# Reshaping a minibinder against holo-[acyl-carrier-protein] synthase

The binder covers a mostly helical surface of bacterial holo-[acyl-carrier-protein] synthase, bordered by a strand and a loop. Aromatic and aliphatic side chains lie here among lysines, arginines and a few acidic groups. The binder, 85 residues long, meets this surface mainly through its second and third helices.

Target sequence: MVGIDIVDISRIGDVVKKYGDKFLSRVFTQQELEYAGKKRRMYESLAGRFAAKEAFIKAYGKRVGWREIEIIQRGGKPSIQCRGRLYEDVSISHERAYAVAVVMIGKGE

Starting binder sequence: GDEDVFAFIADTLDLLQEYAEAGDYEEVEEKADELLRVMLDFMDDRSSRLGEEVEEHSDDDAEVEPHMDRFFEIMDEVEERRRNQ

Predicted structure:
């Protein structure tokens, strides 16, 4: 299964500006927030992770909570950890106004 | 269409409120994640659907924000109630 999502970075920024930690803590894990908080372009980083979570949900095909999906950055390459499994077929890209993510989950995963 | 999604959001907010008042916090958490995803997906879908000139429409576009406000108000009350138990 392949999941794809595109996210308007400014819209994520608007949601964060309005709802702050209430929104952030419901969608992102503490580790994801700590990572994004170190970035110069925090909203771009958050938007990319949000897009990756959405793409994962579409590919996963099962009910799953936002914080059960964690984007892990190792050596500059993203992976997703969910329910004790690691998914490495993940790609996140940014274009000026948008973040895009693609997730591929093999059969039977 | 759009009216069906707004009806789902409104109905699910009512359910969320009921679960919160009843202290059914496991049900609250499950519905909260689903509802937040639906609201955020709708915002992205409307932007994607327009494709070229994204402009705030005063009709249905304004309905998501009040629902999002209500959602976070409910979740604030849930957090407070759980802390005071």
């Amino acid at each position: 299964m392949v999941g794809i999502d595109i996210v308007d970075i400014s819209r994520i920024g608007d949601v964060v500006k309005k709802y702050g930690d209430k929104f952030l803590s419901r969608v992102f894990t503490q580790q994801e927030l700590e990572y994004a908080g170190k970035k110069r372009r925090m909203y771009e980083s958050l938007a990319g992770r949000f897009a990756a979570k959405e793409a994962f949900i579409k590919a996963y095909g099962k009910r799953v909570g936002w914080r059960e999906i964690e984007i892990i950055q190792r050596g500059g390459k993203p992976s997703i950890q969910c329910r004790g499994r690691l998914y490495e077929d993940v790609s996140i890209s940014h274009e000026r106004a948008y973040a895009v993510a693609v997730v591929m989950i093999g059969k039977g995963e | 269409g759009d009216e069906d999604v707004f009806a789902f959001i409104a109905d699910t907010l009512d359910l969320l409120q009921e679960y919160a008042e009843a202290g059914d916090y496991e049900e609250v958490e499950e519905k909260a994640d689903e509802l937040l995803r639906v609201m955020l997906d709708f915002m992205d879908d409307r932007s994607s659907r327009l494709g070229e000139e994204v402009e705030e429409h005063s009709d249905d576009d304004a309905e998501v924000e009040p629902h999002m406000d209500r959602f976070f108000e409910i979740m604030d009350e849930v957090e407070e109630r759980r802390r005071n138990q």

All structures and effects on binding described here are computed predictions, not measurements. Each step makes one or more swaps in the parent sequence, meaning the best design so far. Residues belong to the binder unless identified as the target's.

## Step 1: P66->G

P66, in helix 3, has no steady contact with the target. Glycine is predicted to be tolerated but brings no gain, so the parent sequence stays. G66 also makes no lasting contact, which probably explains the indifference.

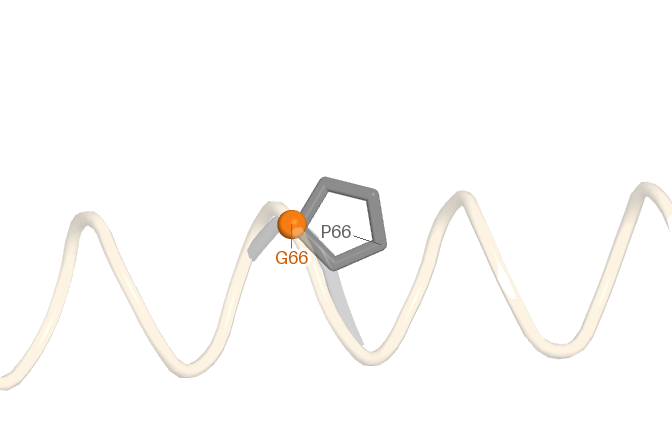
P66->G, with no target residue near enough to draw; close-ups show the old side chain in gray, the new in orange and any target residues in blue. The close-ups each come from a single predicted structure, whose polar contacts are dashed; only those that persist from model to model count as bonds in the text.

## Step 2: L40->M

L40, in helix 2, rests against target F23 and F50. The swap is predicted to improve binding and is carried forward. Methionine keeps both aromatic partners and also reaches target V15, while L36 gains contact with target F23. The longer, flexible side chain probably fills this hydrophobic patch more completely than branched leucine.

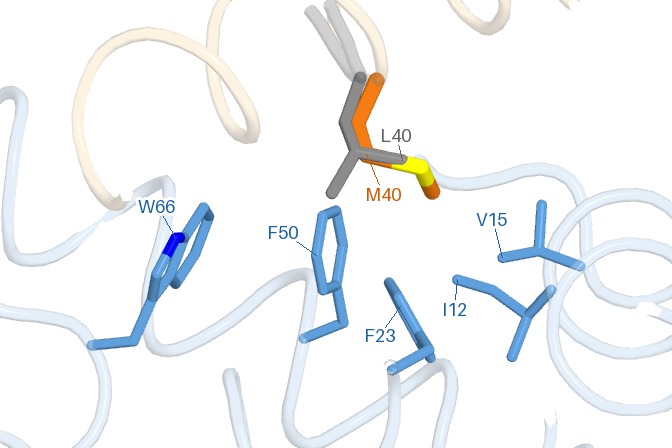
L40->M among target I12, V15, F23, F50 and W66.

## Step 3: A32->G, D41->N, M43->L, D44->Q

In helix 2, A32 grazes target R26, D41 lies near the like-charged target E54, and M43 leans on target R11. D44 skims target V7, D8, R11 and F50. The variant scores level with the parent sequence and is set aside.

Q44 settles against target V7, D8 and R11, hydrogen bonding to that aspartate's backbone. N41 removes the like-charge pairing, while G32 and L43 keep their predecessors' partners. Any gains may be small, or offset by glycine's poor helix propensity.

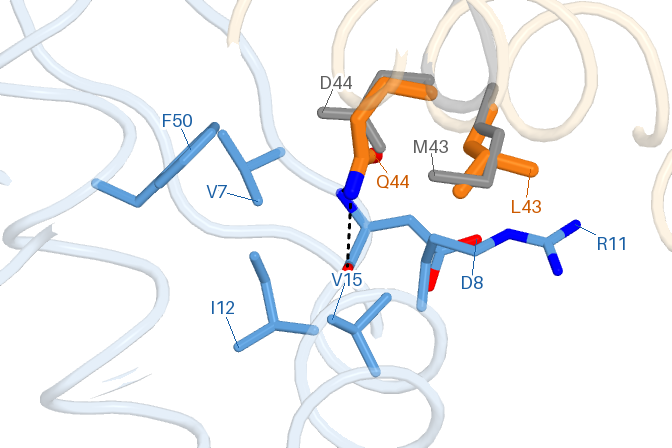
D44->Q and M43->L near target V7, D8, R11 and F50.

## Step 4: E30->Q, M43->Q, S47->A, E65->Q

E30 and E65 form salt bridges with target R63 and K18, respectively. M43 contacts target R11, and S47 brushes target D8, R11 and Y98. The modelled interaction gets weaker, and the swaps are dropped.

Q30 and Q65 still touch their partners, but without charge pairing. Q43 loses target R11 and only grazes target V15, while A47 has just a glancing contact with the arginine. Lost salt bridges and lost packing could both contribute.

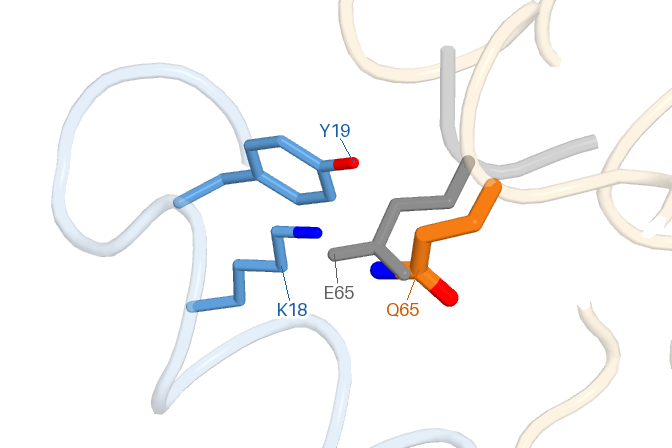
E65->Q beside target K18 and Y19.

## Step 5: S48->R

S48, late in helix 2, has no regular partner on the target. Predicted binding is essentially unchanged, so serine stays. Arginine reaches I6 on the target's strand, and D44 gains a salt bridge with target R11, but these additions apparently count for little.

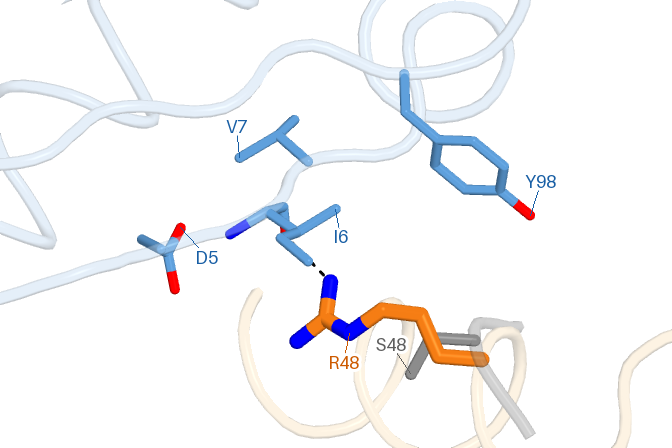
S48->R near target D5, I6, V7 and Y98.

## Step 6: E65->I

E65, in helix 3, lies along target K18 and pairs with its charge. Isoleucine scores about the same as the parent sequence and is not adopted. It only brushes target K18 and Y19, and D41 now lies near the like-charged target D5. The salt bridge seems dispensable in this background, perhaps because D69 also pairs with that lysine.

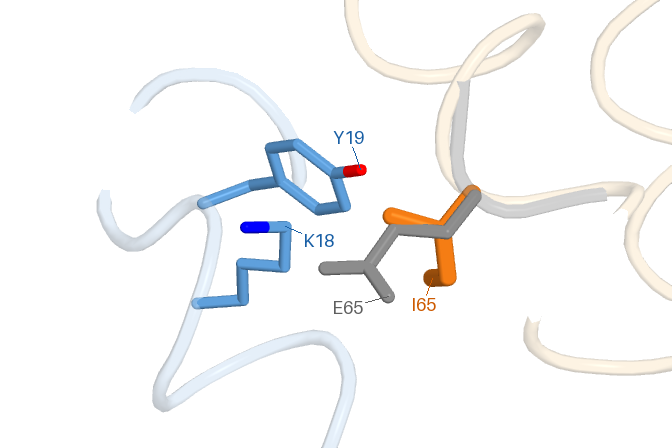
E65->I beside target K18 and Y19.

## Step 7: D60->V

D60 sits in the loop between helices 2 and 3, without a steady target contact. The swap is predicted to be advantageous and joins the parent sequence.

Valine finds no steady partner either. Elsewhere, D44 gains a salt bridge with target R11, and D61 approaches the like-charged target D14. These contacts do not clearly explain the gain, though removing a charge may alter how the acidic loop sits.

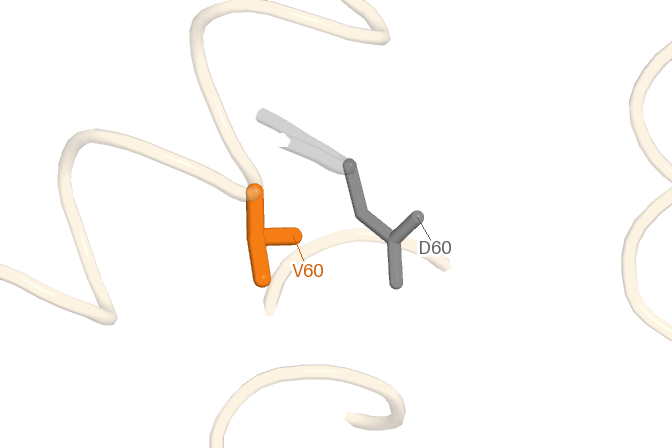
D60->V, with no target residue close enough to be shown.

## Step 8: D33->T, D41->E, D44->Y, D76->N

D33 forms a salt bridge with target R26 and meets target W66 through packing and a backbone hydrogen bond. D41 neighbours target E54, while D44 and D76 pair with target R11 and K22, respectively. This variant scores far below the parent sequence and is discarded.

The binder shifts position, T33 loses steady contact, and the salt bridges at positions 33, 44 and 76 disappear. E41 retains the like-charge pairing. Y44 lies against target V7, R11 and F50, but apparently cannot compensate. Losing D33 is a plausible cause, although it is not isolated here.

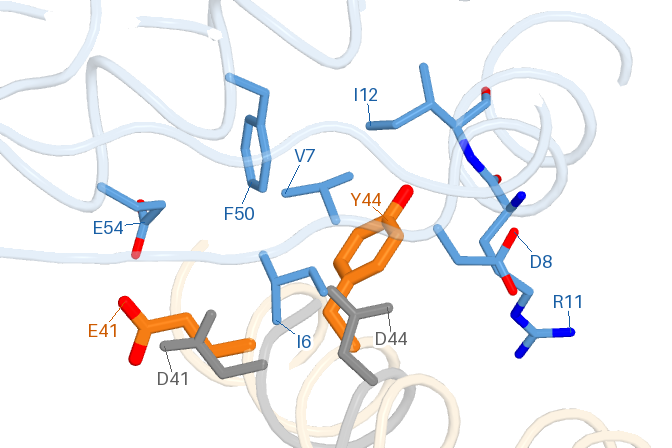
D44->Y and D41->E near target V7, R11, F50 and E54.

## Step 9: F72->G

F72, in helix 3, nestles among target Y19, K22 and F23. Glycine is predicted to impair binding severely, so phenylalanine stays. G72 scarcely reaches target K22, and F71 loses contact with target R26, although A32 gains it. Removing the ring probably leaves a hydrophobic gap, and glycine may also loosen the helix.

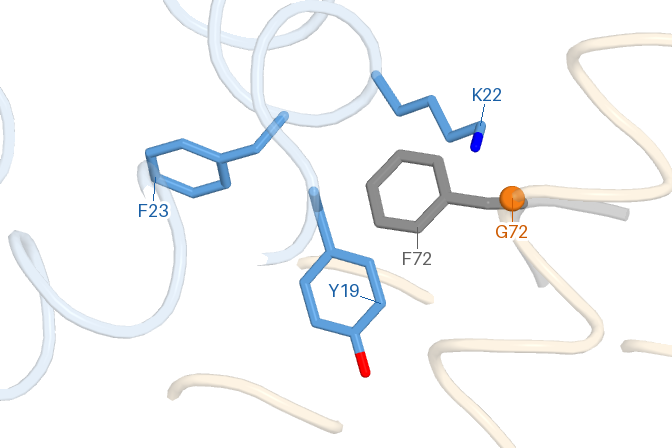
F72->G opposite target Y19, K22 and F23.

## Step 10: E29->Q, L36->I, H57->W, E65->W

E29 and E65 pair with target R26 and K18, respectively. L36 touches target F23 and R26, and loop residue H57 rests on target R11. Together the swaps are predicted to be damaging, and none is kept.

I36 meets target R26, V27 and W66, and W65 spreads over target D14, V15, K18 and Y19. However, Q29 disengages, W57 makes only slight contact, and D33 and D44 lose their salt bridges. The added packing seems not to repay the lost charge pairs.

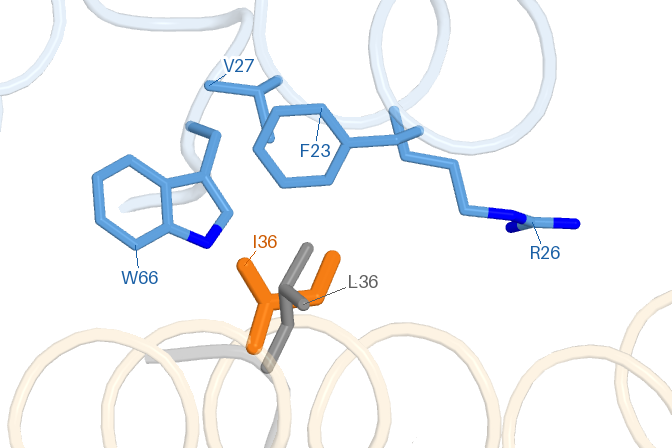
L36->I among target F23, R26, V27 and W66.

## Step 11: D33->W, L36->M, R37->M, S47->H

D33 engages target R26 and W66, and L36 touches target F23 and R26. R37 lies across target I57 and W66 and pairs with target E54, while S47 hydrogen bonds to target R11. The modelled interaction gets much weaker, so the parent sequence stands.

The binder can no longer be placed reliably, leaving no new contacts to interpret. Added bulk and lost charges at the centre of helix 2 may disrupt the fit, but no single swap can be blamed.

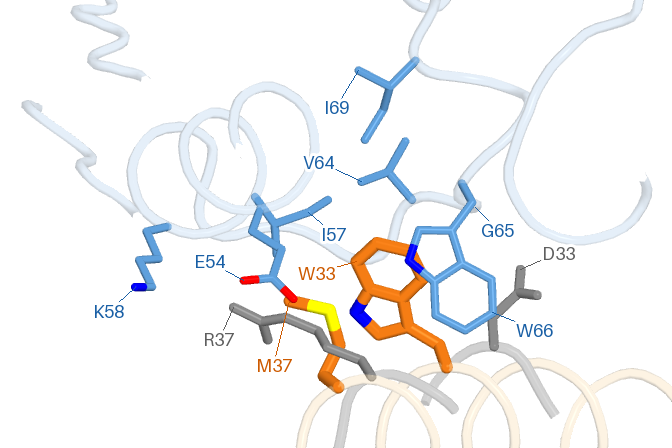
D33->W and R37->M with target E54, I57, K58 and W66.

## Step 12: D44->Q

D44 lies against target R11 in a salt bridge. Glutamine is predicted to be tolerated, with no advantage, and the parent sequence is unchanged. Q44 lightly brushes target I6, V7, D8 and R11, so the lost salt bridge appears to contribute little.

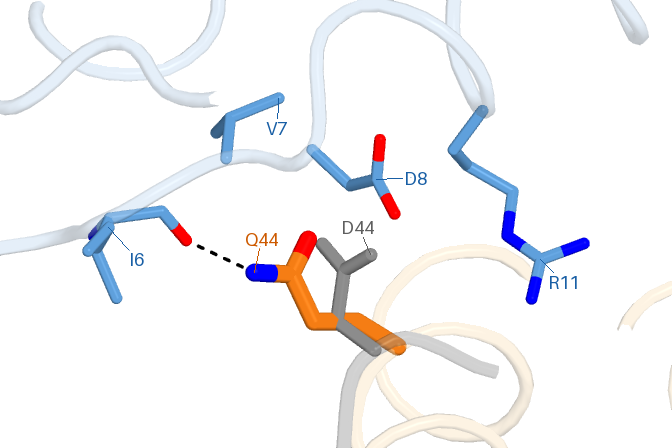
D44->Q beside target I6, V7, D8 and R11.

## Step 13: L36->I

L36 sits against target F23 and R26. The variant scores on a par with the parent sequence, and leucine remains. Isoleucine trades target F23 for target V27 and W66. Meanwhile, E29 gains a salt bridge with target R67, and D76 loses its packing against target K22. The exchange looks even, suggesting that this swap alone does not account for step 10.

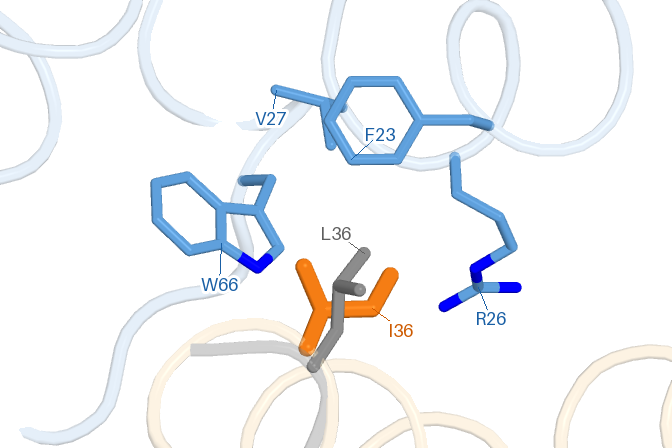
L36->I with target F23, R26, V27 and W66.

## Step 14: D44->Q, S48->R, L50->P, D59->S

D44 pairs with target R11, whereas S48 and the loop residues L50 and D59 lack steady partners. The modelled interaction gets stronger, and all four swaps enter the parent sequence.

Q44 and R48 rest on target V7 and I6, respectively. P50 makes no lasting contact, and S59 skims target R11 and D14. V60 now reaches target V15 and K18, although several polar links to target R11 vanish. Q44 and R48 are each neutral alone in earlier steps, so the gain may come from a repositioned loop or from the swaps acting together.

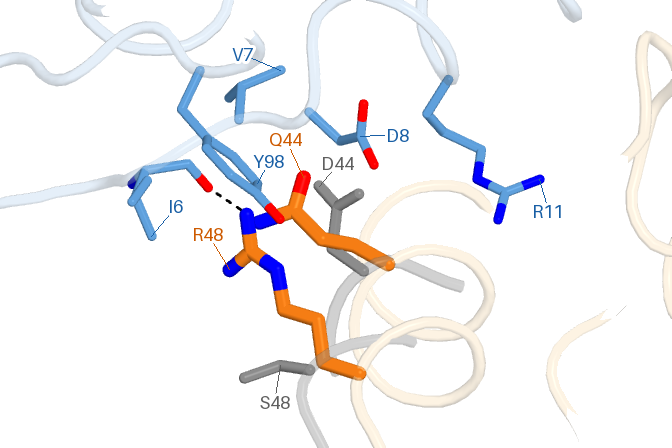
D44->Q and S48->R along target I6, V7, D8, R11 and Y98.

## Step 15: E29->D, L36->F, R37->E, D69->N

E29, R37 and D69 form salt bridges with target R26, E54 and K18, respectively, and L36 contacts target F23 and R26. The combination is predicted to be highly damaging and is dropped.

The shorter D29 hardly reaches its partner, and N69 keeps only a hydrogen bond to target Y19. E37 puts a negative charge beside target E54. F36 extends to target V27 and W66, while D33 loses its hold on that tryptophan. Charge reversal and crowding are both plausible causes.

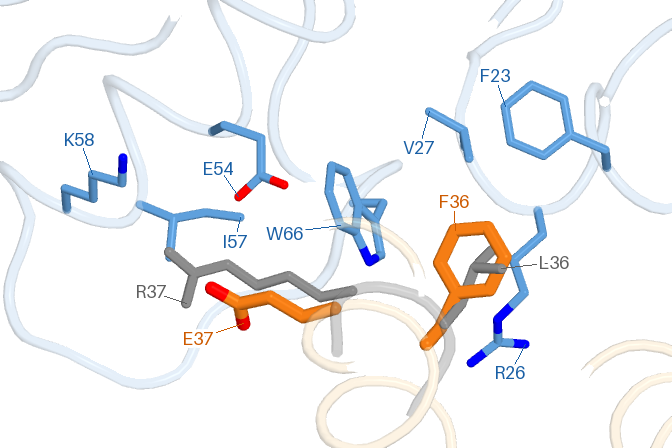
L36->F and R37->E among target F23, R26, V27, E54 and W66.

## Step 16: D41->N

D41 lies close to target E54, another acid. Predicted binding hardly moves, and aspartate is retained. N41 only grazes the glutamate, and L36 loses contact with target R26. Any repulsion is probably mild, or its relief is offset by the lost packing.

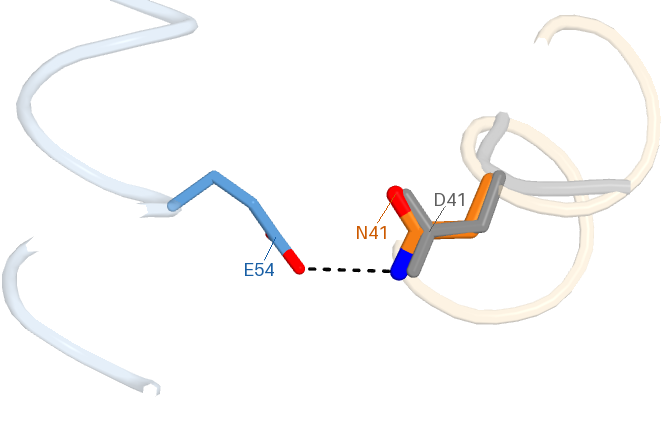
D41->N beside target E54.

## Step 17: E65->I

E65 still forms its salt bridge with target K18. Isoleucine now scores below the parent sequence and is rejected. I65 touches the lysine without pairing with its charge, and V60 loses target V15 and K18, though D61 gains a salt bridge with target R11. The contrast with step 6 may arise because V60 has no such contacts to lose in that earlier background.

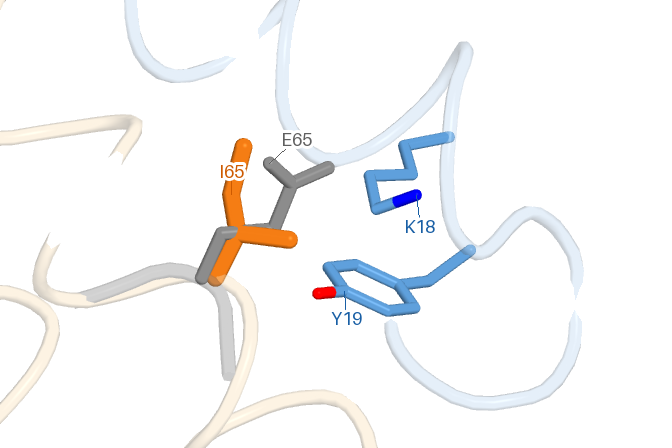
E65->I next to target K18 and Y19.

## The resulting design and what the target favors

The best design comes from step 14 and scores far above the start. It carries L40->M, D44->Q, S48->R, L50->P, D59->S and D60->V.

Final binder sequence: GDEDVFAFIADTLDLLQEYAEAGDYEEVEEKADELLRVMMDFMQDRSRRPGEEVEEHSSVDAEVEPHMDRFFEIMDEVEERRRNQ

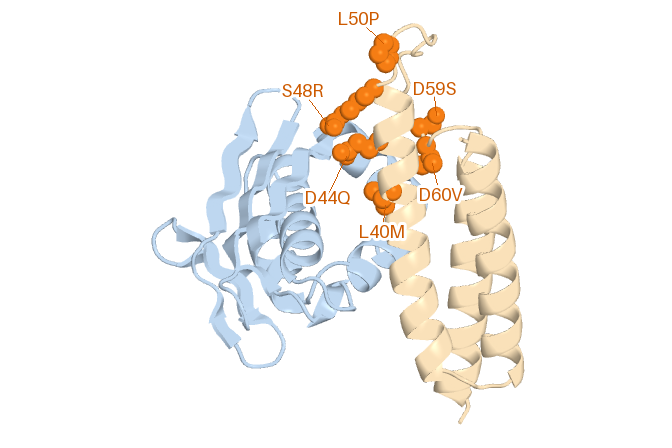
The final complex, with the target pale blue, the binder pale orange and side chains that differ from the start as orange spheres.

The predictions favor a well-filled hydrophobic centre: methionine at 40 against target V15, F23 and F50, phenylalanine at 72 against target Y19, K22 and F23, and leucine or isoleucine at 36. They also favor a less acidic loop with valine at 60, in a design where Q44 and R48 meet the target's strand.

Around this centre, the predictions favor complementary charges: E29 and D33 for target R26, E30 for target R63, E65 and D69 for target K18, D76 for target K22, and R37 for target E54. Most of this evidence comes from grouped swaps, so individual contributions are uncertain. The charges at 41 and 44 appear dispensable. The changes to avoid are stripping the side chain from 72, removing or reversing several paired charges together, and placing isoleucine at 65 once the loop lies against the target.